The starting design is a nanobody of 113 residues, set against a DUF1048 domain-containing protein from Bacilli.

Target: MVLDKISDLLAEKKDWQEMQNRAKKLPKDFYQAYRSIQKYMFKMGATDWHIFNDIIELFELAVVDGRSPAEVLGDDVATFADKLLSDNKEDWRNKYRQALNDYFAQK

Starting nanobody: QVQLQESGGGLVQAGGSLRLSCAASGNIYSSSLMGWYRQAPGKEREFVAAIIRLSITLYADSVKGRFTISRDNAKNTVYLQMNSLKPEDTAVYYCASKVGRYWGQGTQVTVSS

Structure prediction before any mutation:
């Protein structure tokens, strides 16, 4: 139990570091955008840091497609960030709703 | 490990509509970037549309305003609604995950003039 929790914390720290290293491989303008958005999301109370993988994947696609950060994020970057936070919250809500309904369906 | 299966392709007249579906199995759900690509004869595969989560989308300029990507996480399915189809949209359409790390087998879309 305690060893499992320690192992989980070490794996989560490794996953965070790998994610940040992956972000650093982005072109400079995309990496600066990533860091700015991440800072904003933390200030807005983001607790599911895996959401940052979504931003990295989108930016990697944009790089391959030859787009700039502005072409991906639009004029209102805060709105982009807010939508992603809202989608993440809705995903968690749907998971909890399904788990609740599944519990009562298993008669 | 990950399987993607497209469906919904076919022959349609210009101006018509089609809805493509991509059923995913394995571990590519709400947190994965999903997308559609297409390849016309003699051309390289090109990006069409992508979605992250429920509402964050990106479209190629050539399809913007005509195509809509969406997903149903309960069914592990991604959709591409294609309206106002043009002969230039004729291609094999591929569903993809994780920036093209995983691909489906493709579905043919043919738009006659």
């Amino acid at each position: 139990m305690v060893l499992d929790k320690i192992s989980d914390l070490l794996a989560e720290k490794k996953d965070w570091q790998e994610m940040q290293n992956r972000a650093k491989k982005l072109p400079k303008d995309f990496y600066q955008a990533y860091r700015s958005i991440q800072k904003y999301m933390f200030k807005m109370g983001a607790t599911d840091w895996h959401i940052f993988n979504d931003i990295i994947e989108l930016f990697e696609l944009a790089v391959v497609d030859g787009r700039s950060p502005a072409e991906v994020l639009g004029d209102d970057v805060a709105t982009f960030a807010d939508k992603l936070l809202s989608d993440n919250k809705e995903d968690w809500r749907n998971k909890y709703r399904q788990a609740l309904n599944d519990y009562f369906a298993q008669k | 490990q990950v399987q993607l299966q497209e469906s919904g392709g076919g022959l349609v007249q210009a101006g018509g509509s089609l809805r493509l579906s991509c059923a995913a199995s394995g571990n590519i759900y709400s947190s994965s970037l999903m997308g559609w690509y297409r390849q016309a004869p003699g051309k390289e595969r090109e990006f069409v549309a992508a979605i992250i989560r429920l509402s964050i989308t990106l479209y190629a300029d050539s399809v913007k305003g005509r195509f809509t990507i969406s997903r149903d996480n309960a069914k592990n399915t991604v959709y591409l609604q294609m309206n106002s189809l043009k002969p230039e949209d004729t291609a094999v359409y591929y569903c993809a995950s994780k920036v093209g790390r995983y691909w489906g087998q493709g579905t043919q879309v043919t738009v006659s003039s």

Numbering runs sequentially along each chain, not by an antibody scheme. The nanobody lies across the target's helices, mostly through CDR2. Its Arg53 forms salt bridges with target Asp54 and Asp91, while its Leu54 and Ser55 hydrogen-bond to target Asp87. Binder Leu33, Phe47, Ile52, Ile56 and Leu58 cover a largely hydrophobic patch of target Leu58, Leu61, Phe80 and Leu84.

Every structure and binding effect here is a computer prediction, not a measurement. Each mutant carries replacements in the nanobody and is compared with the template, the best design so far.

Q: True or false: Ser30→Asp + Leu58→Glu + Tyr59→Leu would outperform the template.

A: False, it is predicted to underperform badly. No reliable pose emerges. Binder Leu58 normally rests on target Leu58, Leu61 and Arg67, and a carboxylate probably suits those leucines poorly.

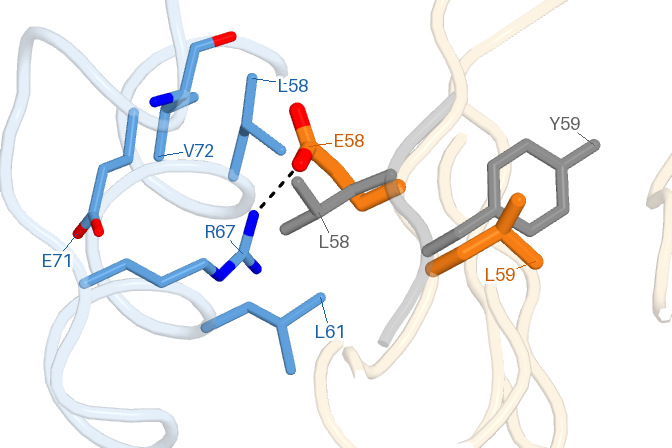
Leu58→Glu + Tyr59→Leu near target Leu58, Leu61 and Arg67, with old side chains gray, new ones orange and target residues blue. The close-ups each come from a single predicted structure, whose polar contacts are dashed; the text goes by what most predictions agree on, which may be fewer bonds.

Q: Which binds more tightly, Ser30→Thr + Leu58→Ala + Val99→Ile or the template?

A: The template, by a wide predicted margin. Ile99 in CDR3 reaches target Glu57 and Glu60, but Ala58 makes none of leucine's contacts, probably being too short.

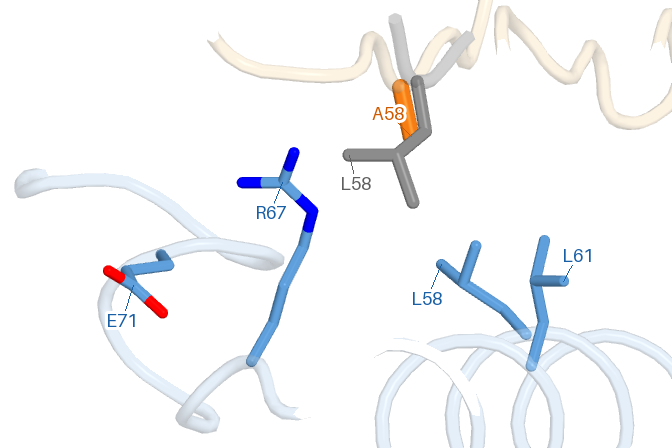
Leu58→Ala near target Leu58, Leu61 and Arg67.

Q: Does Leu54→Ile + Ser55→Thr + Ile56→Tyr gain or lose affinity?

A: It loses a great deal of predicted affinity. Thr55 still bonds to target Asp87, but Ile54 hardly reaches it. Tyr56 keeps target Phe80 while trading Lys83 and Leu84 for Leu58 and Val72, suggesting the ring fits differently.

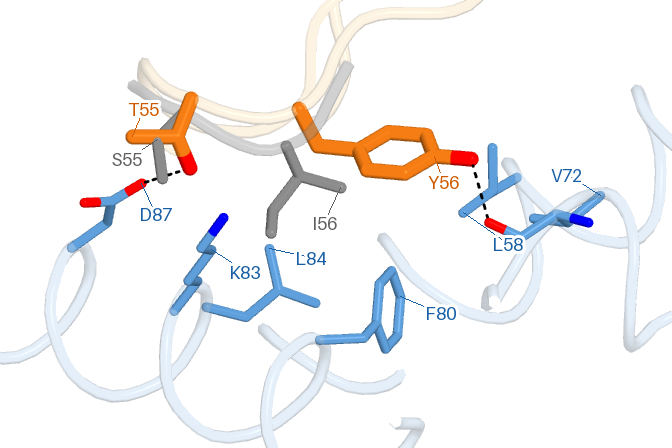
Ile56→Tyr + Ser55→Thr near target Val72, Phe80 and Asp87.

Q: Is binding preserved with Ile52→Leu + Ile56→Arg + Leu58→Lys?

A: No, predicted binding falls sharply, and the placement becomes uncertain. Two hydrophobic side chains turn positive beside target Lys83 and Arg67, which plausibly adds repulsion to lost packing.

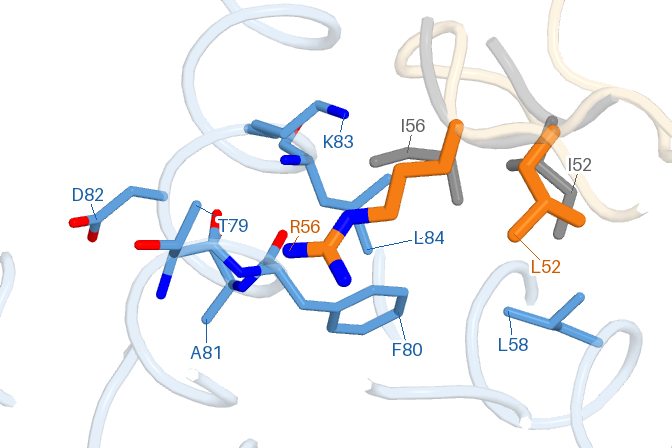
Ile56→Arg + Ile52→Leu, overlaid on the template's pose, near target Leu58, Phe80, Lys83 and Leu84.

Q: Before I order Leu33→Glu + Arg53→Ser + Leu54→Pro, does it hurt binding?

A: Yes, binding is expected to suffer. Ser53 bonds to target Asp87 but forfeits both salt bridges. Glu33 brings negative charge close to target Glu57, and Pro54, lacking an amide hydrogen, loses the backbone bond to Asp87.

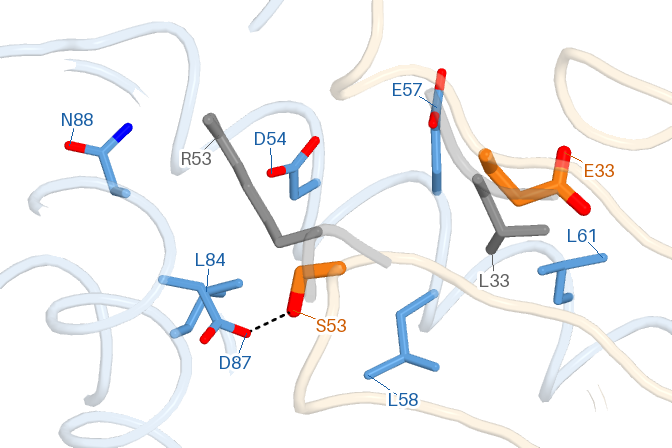
Arg53→Ser + Leu33→Glu near target Asp54, Glu57 and Asp87.

Q: Is Ser55→Asn + Leu58→Tyr better, worse or a tie?

A: Far worse, by prediction. No dependable pose is found. Both side chains grow, so they may crowd the places serine and leucine occupied at target Asp87 and Leu61.

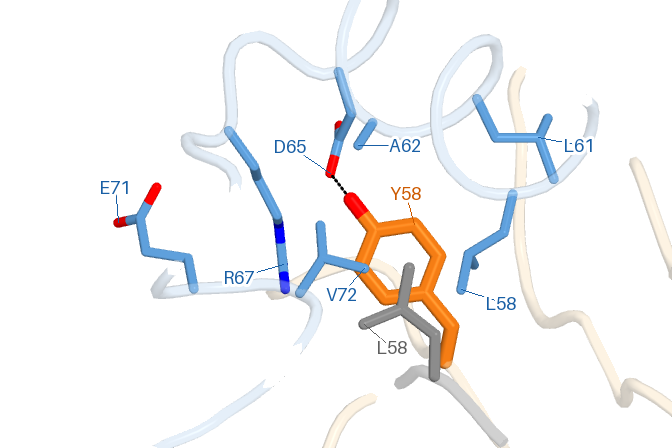
Leu58→Tyr near target Leu58, Leu61 and Arg67.

Q: True or false: Tyr29→Arg + Leu54→Ile + Lys98→Gly would beat the template.

A: True, it is predicted to, and it becomes the template. Ile54 keeps the backbone bond to target Asp87. Arg29 grazes target His50, while Gly98 brushes Glu57 and Val99 settles against it. These small changes single out no cause.

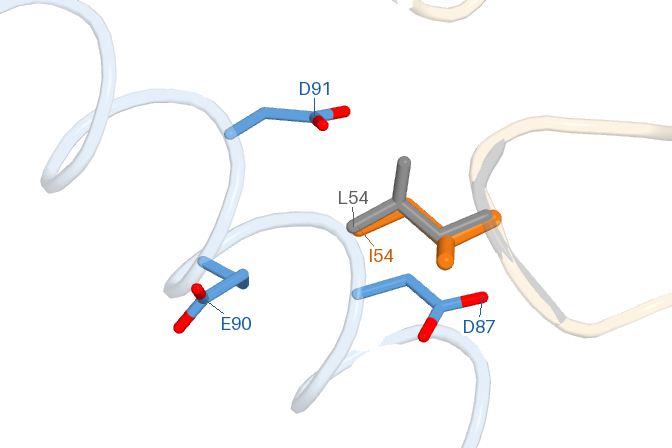
Leu54→Ile near target Asp87, Glu90 and Asp91.

Q: Compare Ser55→Gly + Ile56→Asn + Arg101→Leu with the template: which binds more tightly?

A: The template, by far, in the model. Gly55 loses the bonds to target Asp87, and polar Asn56 retains Phe80 but leaves Lys83 and Leu84. The nanobody shifts, and its Arg53 swaps target Asp54 for Asp87.

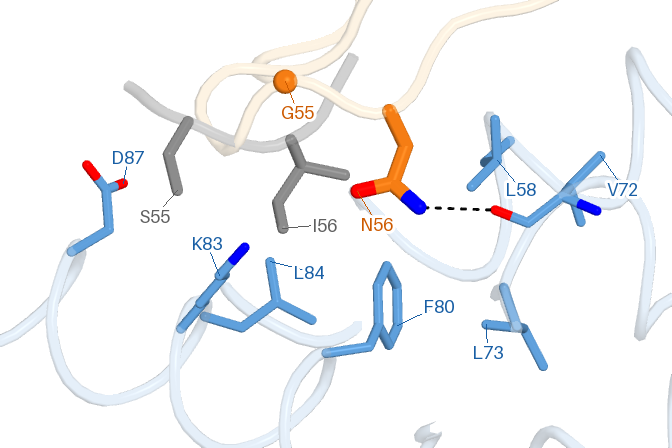
Ile56→Asn + Ser55→Gly near target Phe80, Leu84 and Asp87.

Q: Is affinity gained or lost with Ile54→Val + Val99→Pro?

A: Predicted affinity is gained, and both replacements carry forward. Val54 retains the backbone bond to target Asp87, and Pro99 lies against Glu57 as valine did. Contacts do not explain the gain, though proline may stiffen CDR3.

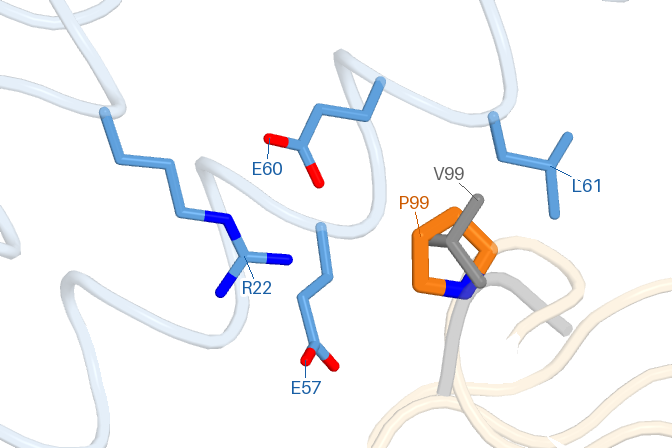
Val99→Pro near target Glu57, Glu60 and Leu61.

Q: Does Leu33→Ile + Tyr59→Thr + Pro99→Ile preserve binding?

A: No, modelled binding is reduced. Thr59 keeps the backbone bond to target Arg67 and Ile99 adds Glu60, but Ile33 loses Leu61. That gap, or a looser CDR3, may outweigh the contacts gained.

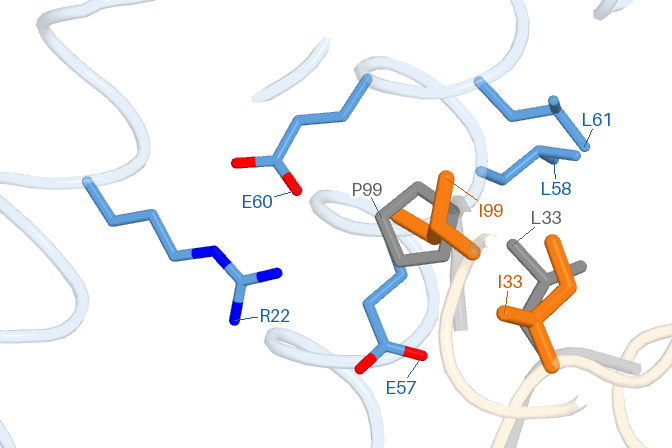
Leu33→Ile + Pro99→Ile near target Glu57, Glu60 and Leu61.

Q: If I order Leu33→Arg + Ile56→Leu + Tyr59→Asn, will binding suffer?

A: Yes, severely, according to the prediction. Arg33 gains a salt bridge with target Glu57, yet puts charge against Leu61. Leu56 exchanges target Lys83 for Leu58, and binder Lys64 approaches the similarly charged target Arg67. A new salt bridge guarantees nothing.

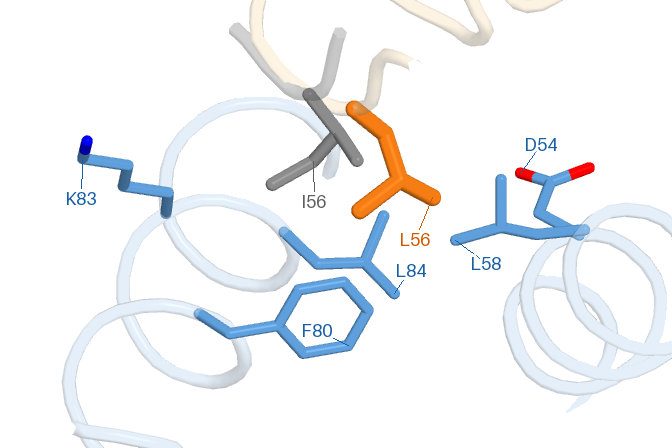
Ile56→Leu near target Leu58, Phe80 and Leu84.

Q: How would you tag Ala50→Ile + Arg53→Lys + Ser55→His: better, worse or tie?

A: Much worse, as computed. Ile50 adds packing on target Leu58 and Leu61, and His55 still bonds to Asp87. Lys53, however, bridges only to target Asp91, suggesting that arginine's broad tip is needed to hold Asp54 too.

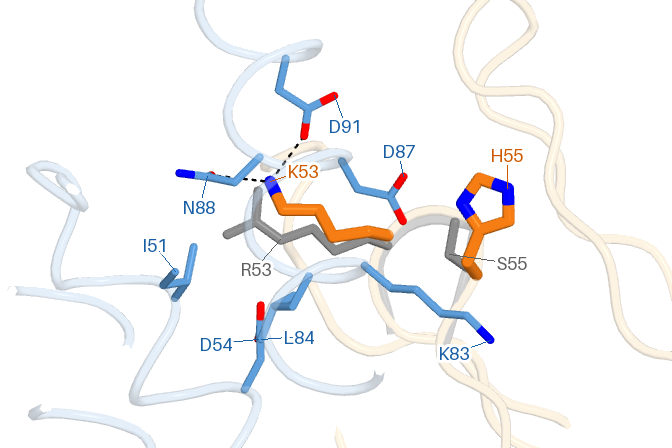
Arg53→Lys + Ser55→His near target Asp54, Asp87 and Asp91.

Q: True or false: Ser55→Asp + Arg101→Pro would bind better than the template.

A: False, it is predicted to do far worse, with no trustworthy pose. Asp55 would face target Asp87, like charge against like, and proline cannot make the salt bridge that this template's Arg101 forms with target Glu57.

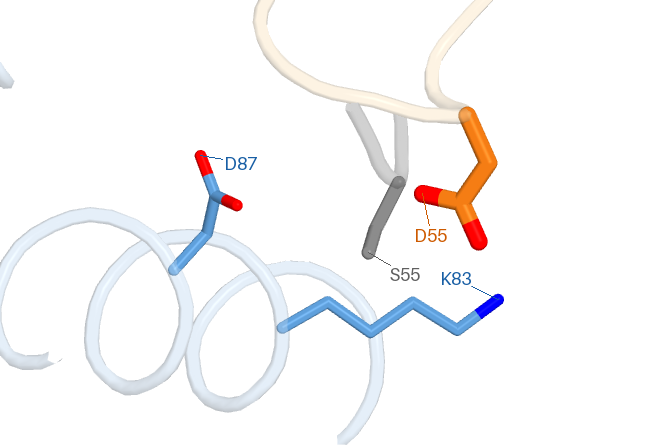
Ser55→Asp near target Lys83 and Asp87.

Q: Between Ser31→His + Val54→Met + Leu58→Gln and the template, which is the tighter binder?

A: The template, with a large predicted lead. Met54 keeps the backbone bond to target Asp87. Gln58 hydrogen-bonds to target Arg67 and Val72, but binder Tyr59 loses its backbone bond to Arg67, so the new polar contacts may disturb a better arrangement.

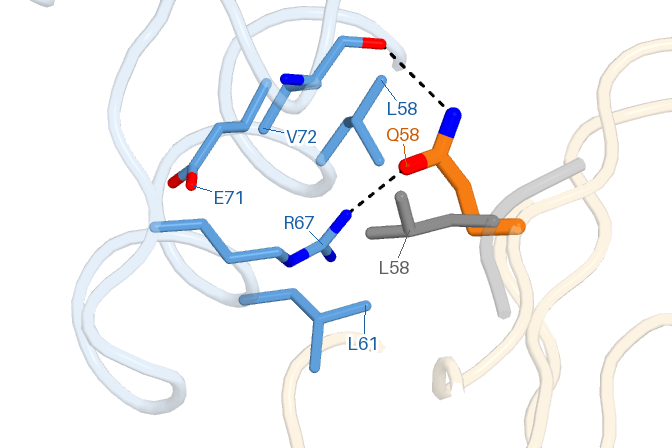
Leu58→Gln near target Leu58, Arg67 and Val72.

Q: Does affinity rise or fall with Arg29→Ser + Gly98→Lys + Pro99→Val?

A: Predicted affinity falls. Ser29 drops a faint contact with target His50, while positions 98 and 99 regain their starting residues and still meet Glu57. The contacts reveal little, so loop shape may matter.

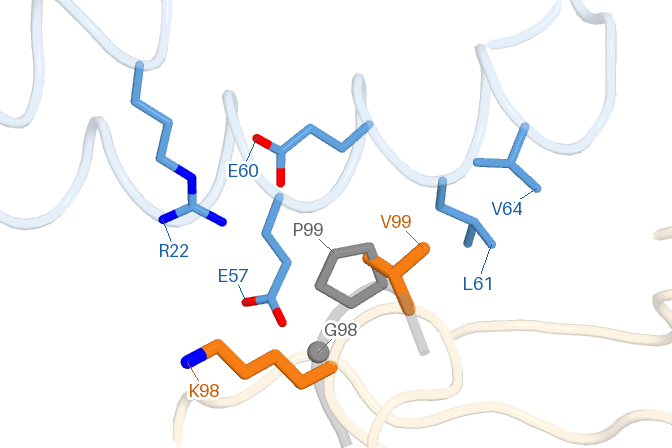
Pro99→Val + Gly98→Lys near target Glu57, Glu60 and Leu61.

Q: Is binding maintained with Ser55→Asp + Ile56→Asn?

A: No, it is predicted to drop steeply, leaving no credible pose. Likely causes are repulsion from target Asp87 and a polar amide where isoleucine covered Phe80 and Leu84.

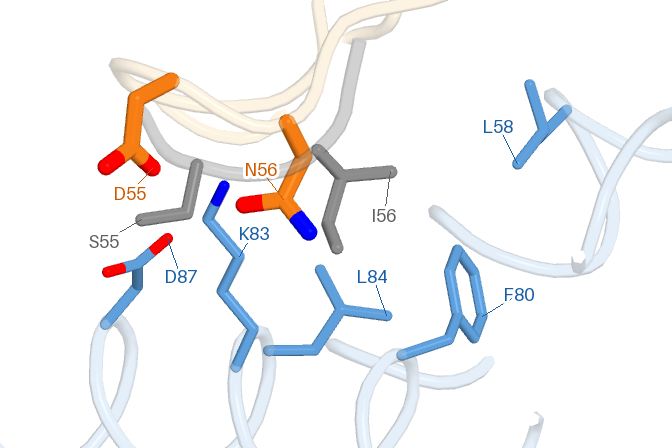
Ile56→Asn + Ser55→Asp near target Phe80, Leu84 and Asp87.

Q: Before Leu33→Ser + Leu58→Ile + Tyr59→Trp goes on the order sheet, does it harm binding?

A: Yes, the predicted harm is large, and the docking is unresolved. Serine probably cannot replace leucine's packing on target Leu61, and the other two replacements reshape the stretch that holds target Arg67.

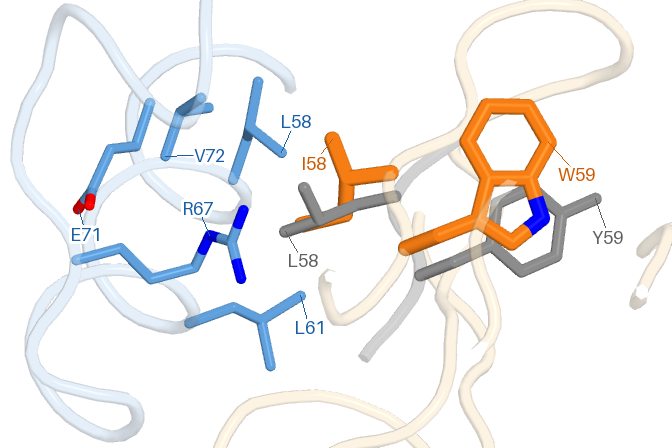
Leu58→Ile + Tyr59→Trp near target Leu58, Leu61 and Arg67.

Q: Better, worse or tie for Met34→Leu + Ile52→Leu + Gly100→Pro?

A: Better, by prediction, and all three are kept. Leu52 holds target Asp54 and Leu58 and adds Leu84, while binder Ser55 gains Lys83. Leu34 and Pro100 make no lasting target contact but may steady the loops. Leu52 also appeared beside Arg56 and Lys58, so those charges were probably that mutant's problem.

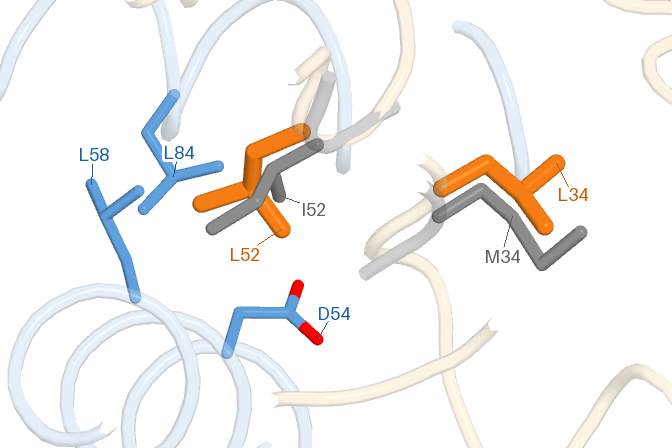
Ile52→Leu + Met34→Leu, shown with target Asp54, Leu58 and Leu84.

This mutant is the overall best, predicted to bind far better than the start through a confidently modelled interface. It carries Tyr29→Arg + Met34→Leu + Ile52→Leu + Leu54→Val + Lys98→Gly + Val99→Pro + Gly100→Pro.

Final nanobody: QVQLQESGGGLVQAGGSLRLSCAASGNIRSSSLLGWYRQAPGKEREFVAAILRVSITLYADSVKGRFTISRDNAKNTVYLQMNSLKPEDTAVYYCASGPPRYWGQGTQVTVSS

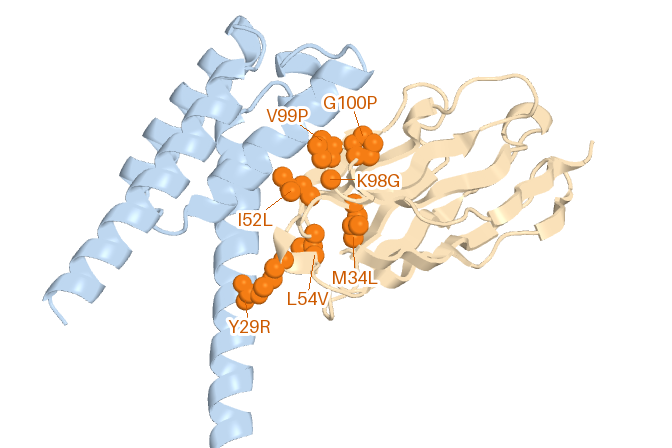
The final complex, target pale blue and binder pale orange, with side chains that differ from the start as orange spheres.

Because replacements always came in groups, preferences at single positions are inferences. The predictions favor a binder with Arg53 spanning target Asp54 and Asp91, a small Ser55 bonding to Asp87, and backbone bonds from positions 54 and 59 to Asp87 and Arg67. They favor hydrophobic Leu33, Phe47, Leu52 and Ile56 over the target's leucines and Phe80, with binder Leu58 against target Arg67. In CDR3 they favor Gly98, Pro99 and Pro100, with Arg101 pairing with target Glu57.

They disfavor charged or polar side chains on the hydrophobic patch, acids facing target Glu57 or Asp87, and even conservative changes at binder positions 33, 53, 55, 56 and 58, where every mutant tried lost predicted affinity.